How does a binder grip a surface where greasy side chains lie among charged ones? This site on a LuxR family transcriptional regulator from Secundilactobacillus collinoides mixes tryptophans with strand glutamates and helix lysines, and burying a charge is costly unless a partner replaces its water.

The target sequence: MTDHKALKDAYKLQPTYYGVIQITNTVNHKIYIDTVPNTKNRWNYYKFNLKNHIYGHSPLQADWDTMGEDAFTFDVLWEEKTDDVVNLRYELRELKKKWFEKLQPFGDKGYNTPLKELK

The starting nanobody: QVQLQESGGGLVQAGGSLRLSCTTSGFTSIINDISWFRQAPGEEREFVGAIYDIDDSTDYADSVKGRFTISRDNAKNTFYLQMNSLKTEDTAVYYCAKPRVMGRYREVDRYDYWGQGTQVTVSS

Backbone model:
Amino acid sequence: MTDHKALKDAYKLQPTYYGVIQITNTVNHKIYIDTVPNTKNRWNYYKFNLKNHIYGHSPLQADWDTMGEDAFTFDVLWEEKTDDVVNLRYELRELKKKWFEKLQPFGDKGYNTPLKELK
Amino acid sequence: QVQLQESGGGLVQAGGSLRLSCTTSGFTSIINDISWFRQAPGEEREFVGAIYDIDDSTDYADSVKGRFTISRDNAKNTFYLQMNSLKTEDTAVYYCAKPRVMGRYREVDRYDYWGQGTQVTVSS
Repeated sequence: MTDHKALKDAYKLQPTYYGVIQITNTVNHKIYIDTVPNTKNRWNYYKFNLKNHIYGHSPLQADWDTMGEDAFTFDVLWEEKTDDVVNLRYELRELKKKWFEKLQPFGDKGYNTPLKELK
Repeated sequence: QVQLQESGGGLVQAGGSLRLSCTTSGFTSIINDISWFRQAPGEEREFVGAIYDIDDSTDYADSVKGRFTISRDNAKNTFYLQMNSLKTEDTAVYYCAKPRVMGRYREVDRYDYWGQGTQVTVSS
């Protein structure tokens, strides 16, 4: 009784974390920065999409196709519990602004487009 | 290997001030946050405050807000806890700490790297 029910209850109570991830190309040192509503298993999410060419003509997809999975690493740079967030969409947007300003993942440094250009 | 070392503890009279230092080394993250905790005799470690590299924002436990200030010196990888208007209730061993994954956490069990601690004793 307690093992099965306890596992279900623990799973239901597990916190969700939102945050900032970084994908790094270890060959050219370019970085890709994104904010995500759930950091759990996020590397598997990106790897699956990249293997299926979901990101189209993006510079990240192009380098992935040319250099292969082994050229890339993934890090969760920062995360916080979702539980107390009133407006997650707003928090993710503000978080992305801060991290883009800090890391400047554009041009020769990375794969992101500046937020002003994305509208 | 991540290493943390506190210093600056001592004996001070109530109403007085102390400044603690936390020297860090061996970290590889491009974001350098630190959190301060304290532990009074017979109590659990409790969150005191933190400073976040991304925007230099700070977070403080209610019990110390307005009296304690956290700052840093990036050139030396050193963080400071300025403690003003000290009370006897502030008597504790003070620790600086880092989690393995950076983030805004107040829970002790999220922190994997700890200094040895420095004793602060506030006399009446």

Numbering runs sequentially along each chain, without an antibody scheme, and all mutations are in the binder. Every verdict on binding, like every structure, comes from computation rather than measurement.

## Round 1: R100K

Binder Arg100, in CDR3, has no lasting contact with the target. What does R100K do?

Prediction: Binding is essentially unchanged in the model. Lysine finds no partner either, and the baseline keeps arginine.

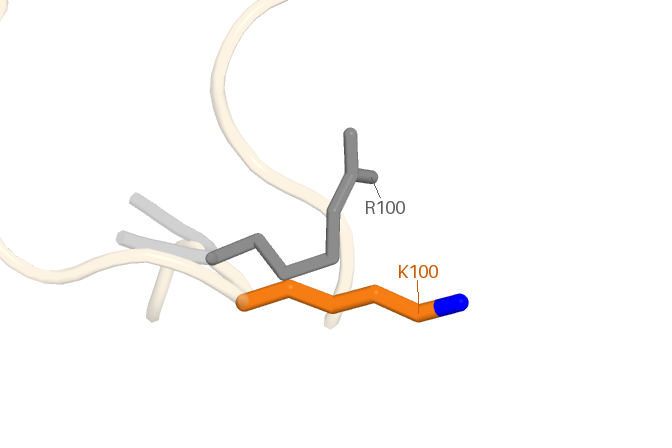
R100K, with the old side chain gray and the new orange; target residues, blue in close-ups, are too distant to appear here. Each close-up shows one of several predicted models, with close polar atoms joined by dashes; the text goes by what most predictions agree on, which may be fewer bonds.

## Round 2: M102L

Met102, in CDR3, makes a backbone-to-backbone hydrogen bond with target Glu79. Can a side-chain swap, M102L, matter here?

Prediction: The variant is predicted to bind better and becomes the baseline. Leu102 keeps that bond, adds another to the backbone of target Leu77, and rests against target Trp78. Leucine's packing may help align the loop with the strand.

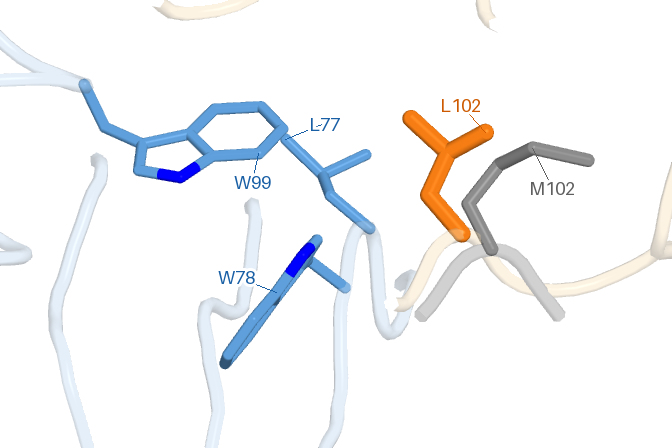
M102L beside target Leu77, Trp78 and Trp99.

## Round 3: I54V and R110Q

Ile54, in CDR2, lies against target Lys98, Trp99 and Lys102. Arg110, in CDR3, touches and hydrogen-bonds to target Tyr17 and forms a salt bridge with Glu79. What follows from I54V and R110Q together?

Prediction: Predicted binding is reduced, and neither is kept. The model cannot place this binder reliably. Less packing or the missing charge could be responsible, but the pair does not tell us which.

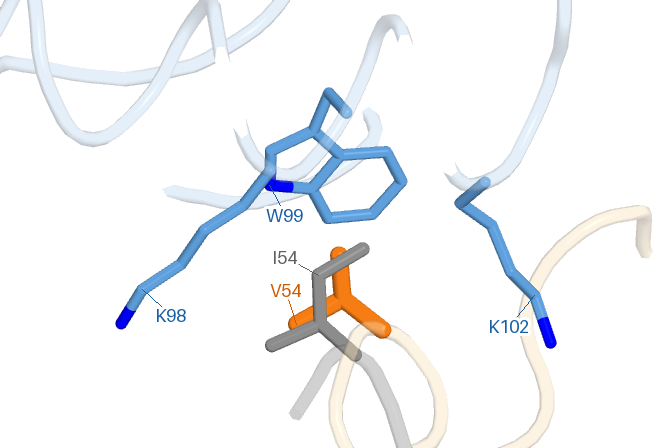
I54V beside target Lys98, Trp99 and Lys102.

## Round 4: V101I

Val101, in CDR3, sits on target strand residues Val76, Trp78 and Glu79. How does V101I, one carbon larger, fare?

Prediction: Predicted affinity increases, and Ile101 joins the baseline. It touches the same residues, while binder Ile31 gains contact with target Leu103 and binder Glu107 loses its salt bridge to target Lys81. The extra carbon may adjust how this particular design sits.

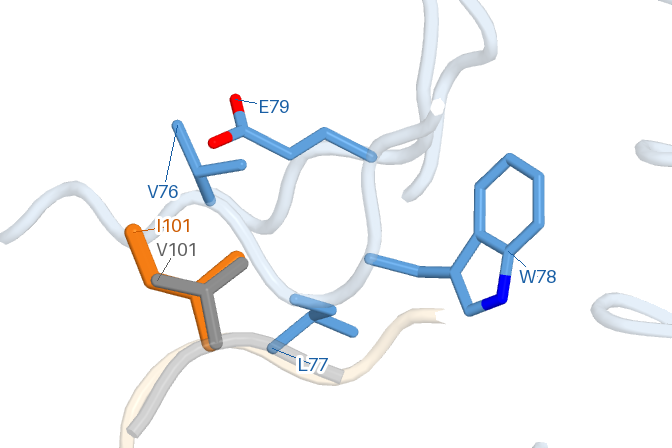
V101I against target Val76, Leu77, Trp78 and Glu79.

## Round 5: I31F

Ile31, in CDR1, nestles against target helix residues Trp99, Lys102 and Leu103. What happens when I31F puts a ring there?

Prediction: This design is predicted to bind far worse, so Ile31 stays. Phe31 still meets target Trp99 and Lys102 but loses Leu103, although binder Glu107 regains its salt bridge. A flat ring probably fits this surface less well than a compact, branched chain.

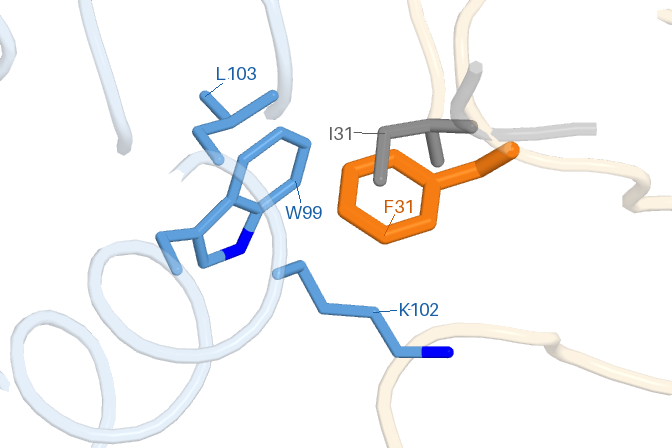
I31F beside target Trp99, Lys102 and Leu103.

## Round 6: I101F

Binder Ile101 covers target Val76, Trp78 and Glu79. Does an aromatic side chain, through I101F, suit the strand?

Prediction: The mutation is computed to be strongly unfavorable and is dropped. No dependable binding geometry emerges, so crowding by the ring is only a plausible explanation.

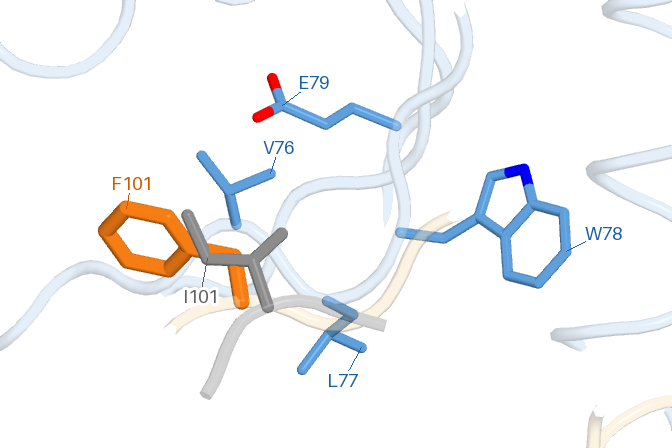
I101F with target Val76, Leu77, Trp78 and Glu79.

## Round 7: I101T

At the same strand contact, I101T keeps the branching but shortens the side chain and adds a hydroxyl. What should we expect?

Prediction: The variant is much less likely to bind, by the model, and Ile101 remains. Its placement is uncertain, but burying a hydroxyl on a hydrophobic patch could be costly.

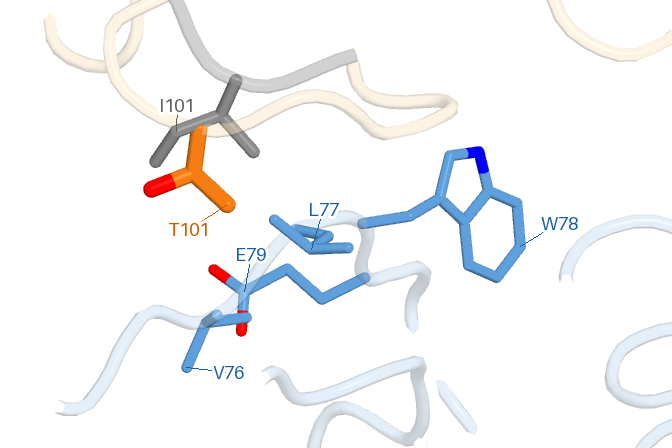
I101T with target Val76, Leu77, Trp78 and Glu79.

## Round 8: Y105F

In the baseline, Tyr105 of CDR3 only grazes target Glu79. What comes of removing its hydroxyl with Y105F?

Prediction: Predicted binding is improved, and the mutation is carried forward. Phe105 settles against target Tyr17 and Glu79, perhaps because the ring no longer carries a group that needs water or a partner.

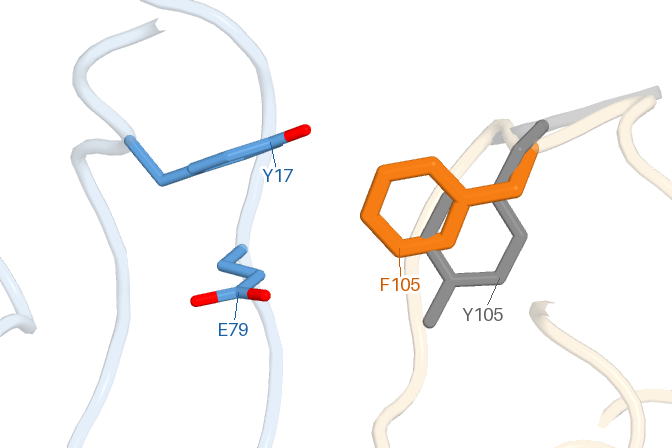
Y105F near target Tyr17 and Glu79.

## Round 9: D55Q and F105N

Asp55, in CDR2, forms a salt bridge with target Lys98, and binder Phe105 leans on target Tyr17 and Glu79. What if D55Q and F105N turn both into neutral amides?

Prediction: The pair is computed to be favorable, and both enter the baseline. Gln55 lies against target Trp78 and hydrogen-bonds to Glu80, while Asn105 has no persistent partner. Binder Asp53 loses its salt bridge and backbone hydrogen bond to target Lys102, and binder Leu102 loses packing against target Leu77. Glutamine's contacts may outweigh these losses, though this round alone cannot assign credit.

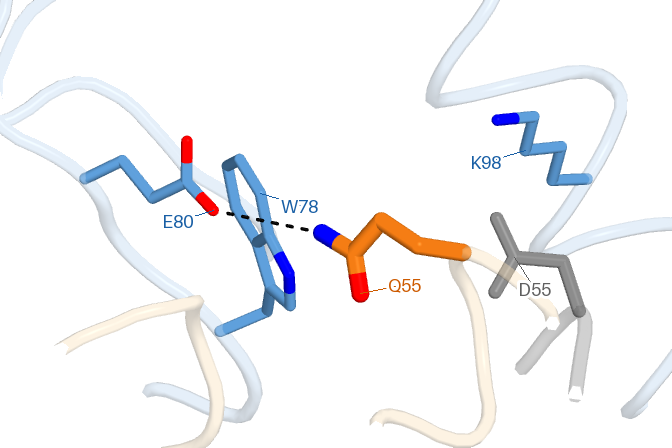
D55Q among target Trp78, Glu80 and Lys98.

## Round 10: R104L

Arg104, in CDR3, engages target Glu80 through packing, a salt bridge and a backbone hydrogen bond. How does R104L compare?

Prediction: Predicted affinity decreases sharply, and Arg104 is retained. Leucine keeps only the backbone bond, and binder Gln55 also lets go of target Glu80. That carboxylate appears to need a positive neighbor.

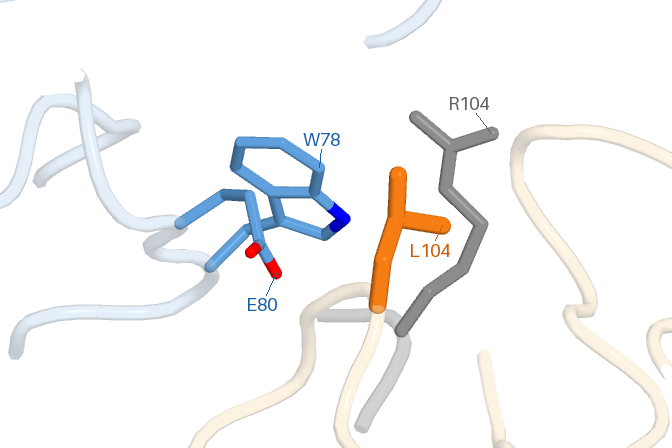
R104L beside target Trp78 and Glu80.

## Round 11: G103A

Gly103, in CDR3, brushes target Trp78, Glu79 and Glu80. What does one methyl group, from G103A, change?

Prediction: Predicted binding is greatly reduced, so glycine stays. Ala103 touches the same residues just as lightly; binder Asp53 regains its salt bridge, and binder Gln55 loses its hydrogen bond to target Glu80. These contacts hardly explain so large an effect. The loop may need a backbone shape that favors glycine.

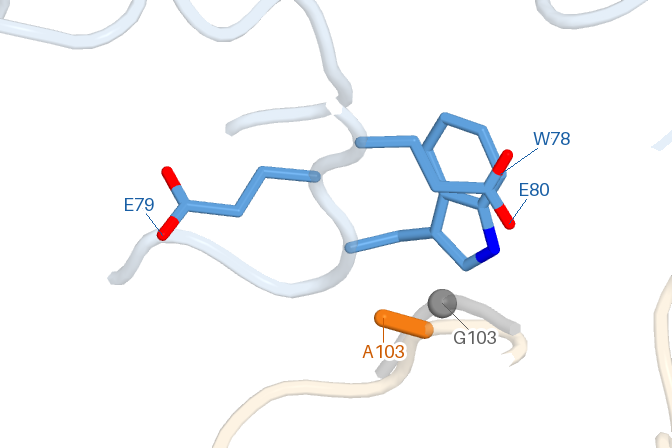
G103A near target Trp78, Glu79 and Glu80.

## Round 12: Q55D

Binder Gln55 contacts target Trp78 and Glu80. What happens if Q55D restores aspartate while Asn105 remains?

Prediction: The reversal is predicted to bind much worse, and Gln55 is kept. Asp55 recovers the salt bridge to target Lys98 but gives up glutamine's contacts. This isolates position 55, suggesting that an amide beside target Glu80 is worth more than that charge pair.

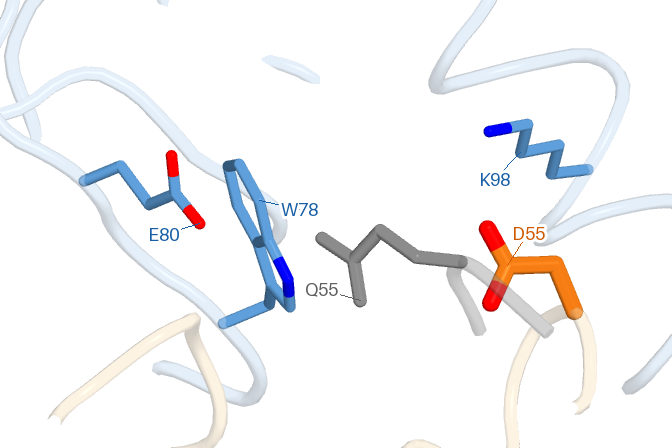
Q55D among target Trp78, Glu80 and Lys98.

## Round 13: L102I

Binder Leu102 touches target Trp78 and Trp99 and pairs its backbone with Leu77 and Glu79. Does moving its branch point, with L102I, make a difference?

Prediction: By the model, this variant is far less likely to bind, so leucine stays. Ile102 keeps these contacts except the bond to target Leu77. Binder Ile31 also loses target Leu103, although binder Asp53 and Glu107 regain salt bridges. Branching nearer the backbone probably disturbs the strand pairing.

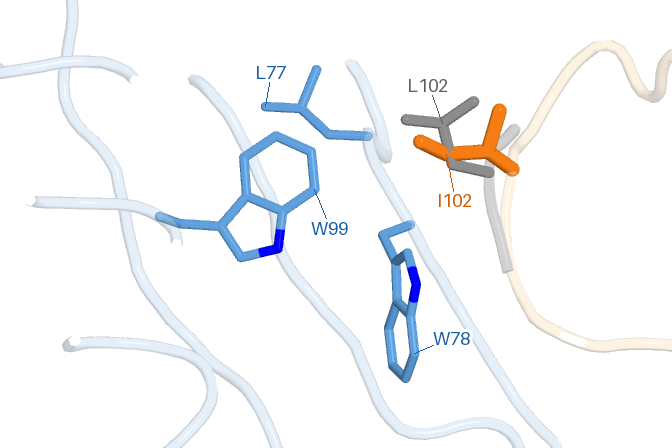
L102I beside target Leu77, Trp78 and Trp99.

## Round 14: I101V

Binder Ile101 still rests on target Val76, Trp78 and Glu79. How does I101V fare in the present baseline?

Prediction: Predicted binding is about unchanged, and Ile101 stays. Valine covers the same residues, though binder Ile31 loses target Leu103. Isoleucine's earlier advantage apparently depends on the surrounding sequence.

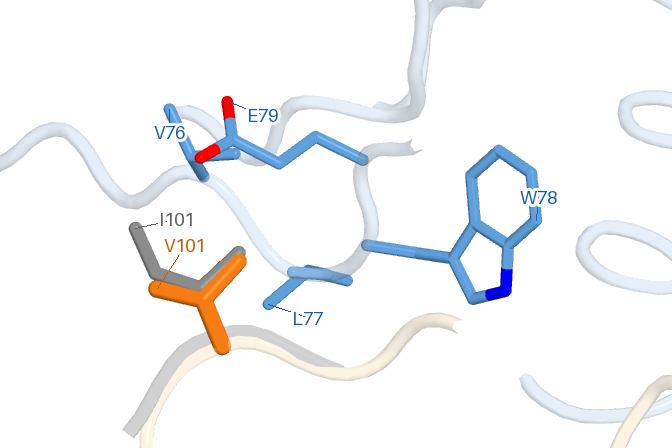
I101V against target Val76, Leu77, Trp78 and Glu79.

## Round 15: S29F

Ser29, in CDR1, makes no sustained target contact. What does the much larger side chain of S29F bring?

Prediction: Predicted affinity holds roughly level, and serine is retained. Binder Asp53 regains its salt bridge, but Phe29 finds no partner, presumably lying too far from the target.

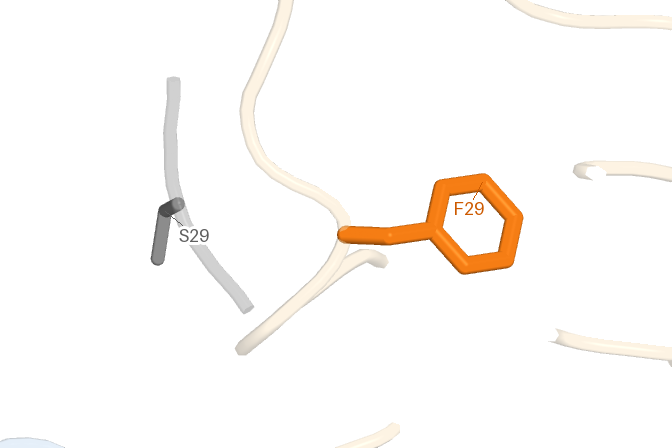
S29F, with the old binder laid onto the new pose and no target residue near enough to draw.

## Round 16: D53E

Asp53, in CDR2, only just reaches target Lys102. What results from lengthening it with D53E?

Prediction: The mutation is computed to be about neutral, leaving the baseline as it is. Glu53 does form a salt bridge with target Lys102, but the cost of shedding water and ordering flexible side chains may cancel the gain.

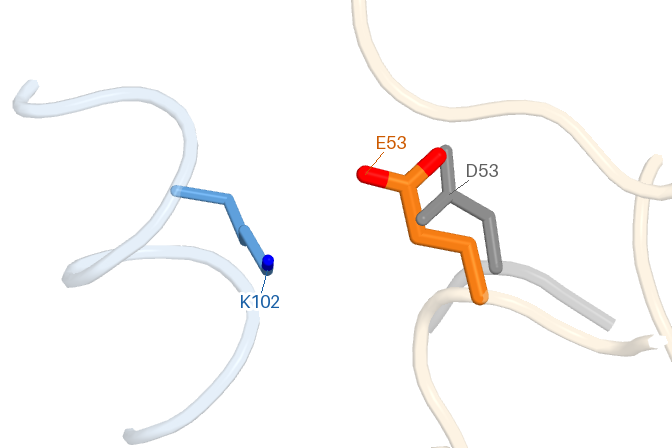
D53E beside target Lys102.

## Round 17: I101E

Binder Ile101 meets target Val76, Trp78 and Glu79 with pure hydrocarbon. How is the charge of I101E received?

Prediction: Predicted affinity decreases steeply, and isoleucine remains. The model gives no trustworthy arrangement, but a carboxylate here would plausibly resist burial and repel target Glu79.

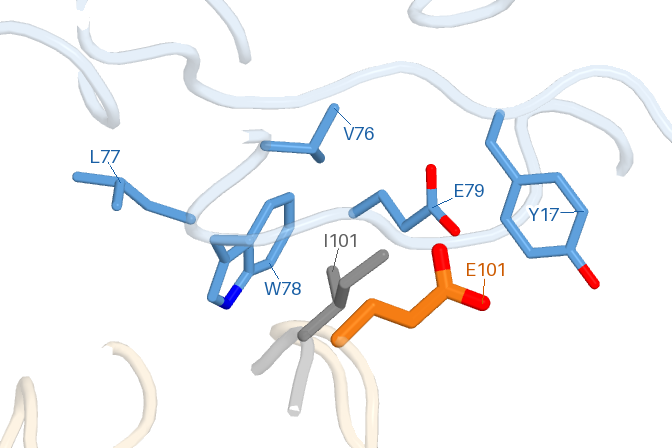
I101E, laid onto the earlier design's pose, with target Tyr17, Val76, Leu77, Trp78 and Glu79.

## Round 18: R110Y

Binder Arg110 forms a salt bridge with target Glu79. What does R110Y do in its place?

Prediction: The variant is predicted to bind far worse, and arginine stays. Tyr110 scarcely reaches target Glu79, so the lost charge pair is the likely cause, consistent with the earlier design carrying R110Q.

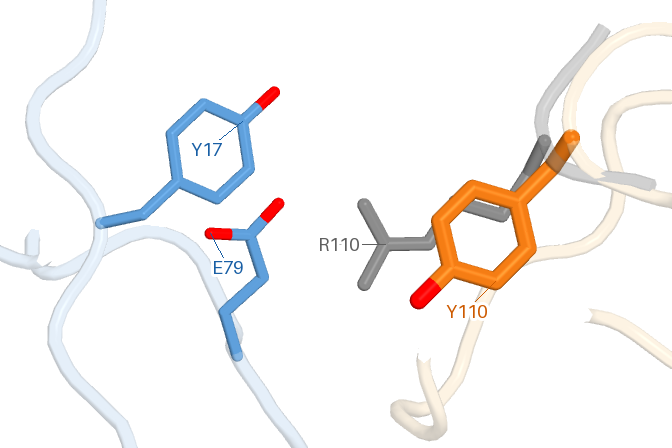
R110Y near target Tyr17 and Glu79.

## What the predictions favor

The best design, from round 9, carries D55Q, V101I, M102L and Y105N and is predicted to bind far better than the start, with a confidently modelled interface.

Its sequence: QVQLQESGGGLVQAGGSLRLSCTTSGFTSIINDISWFRQAPGEEREFVGAIYDIQDSTDYADSVKGRFTISRDNAKNTFYLQMNSLKTEDTAVYYCAKPRILGRNREVDRYDYWGQGTQVTVSS

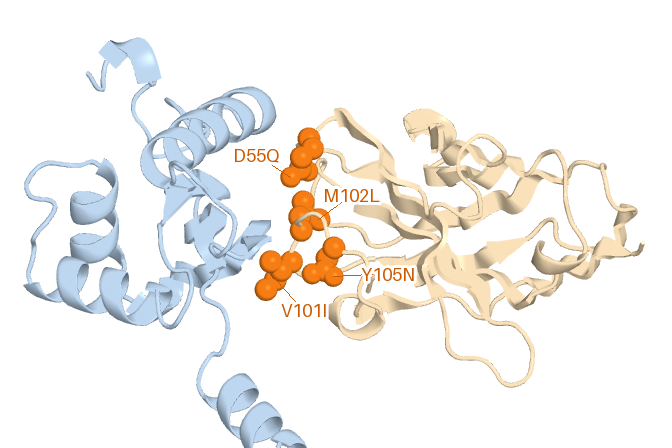
The final complex, with the target pale blue, the binder pale orange and side chains that differ from the start as orange spheres.

The predictions favor a CDR3 that pairs with the target strand: isoleucine or valine at 101, leucine at 102 against target Trp78 and Trp99, and glycine at 103. Binder Arg104 and Arg110 supply positive charge for target Glu80 and Glu79, while binder Gln55 offers a neutral amide beside target Trp78 and Glu80. Binder Ile31 and Ile54 cover the helix, though position 54 is never varied alone.

They disfavor phenylalanine at 31, aromatic, polar or acidic side chains at 101, isoleucine at 102, even a methyl at 103, aspartate at 55, and the loss of either interface arginine. Salt bridges to the target's lysines appear to offer little compared with close hydrophobic fit and partners for its glutamates.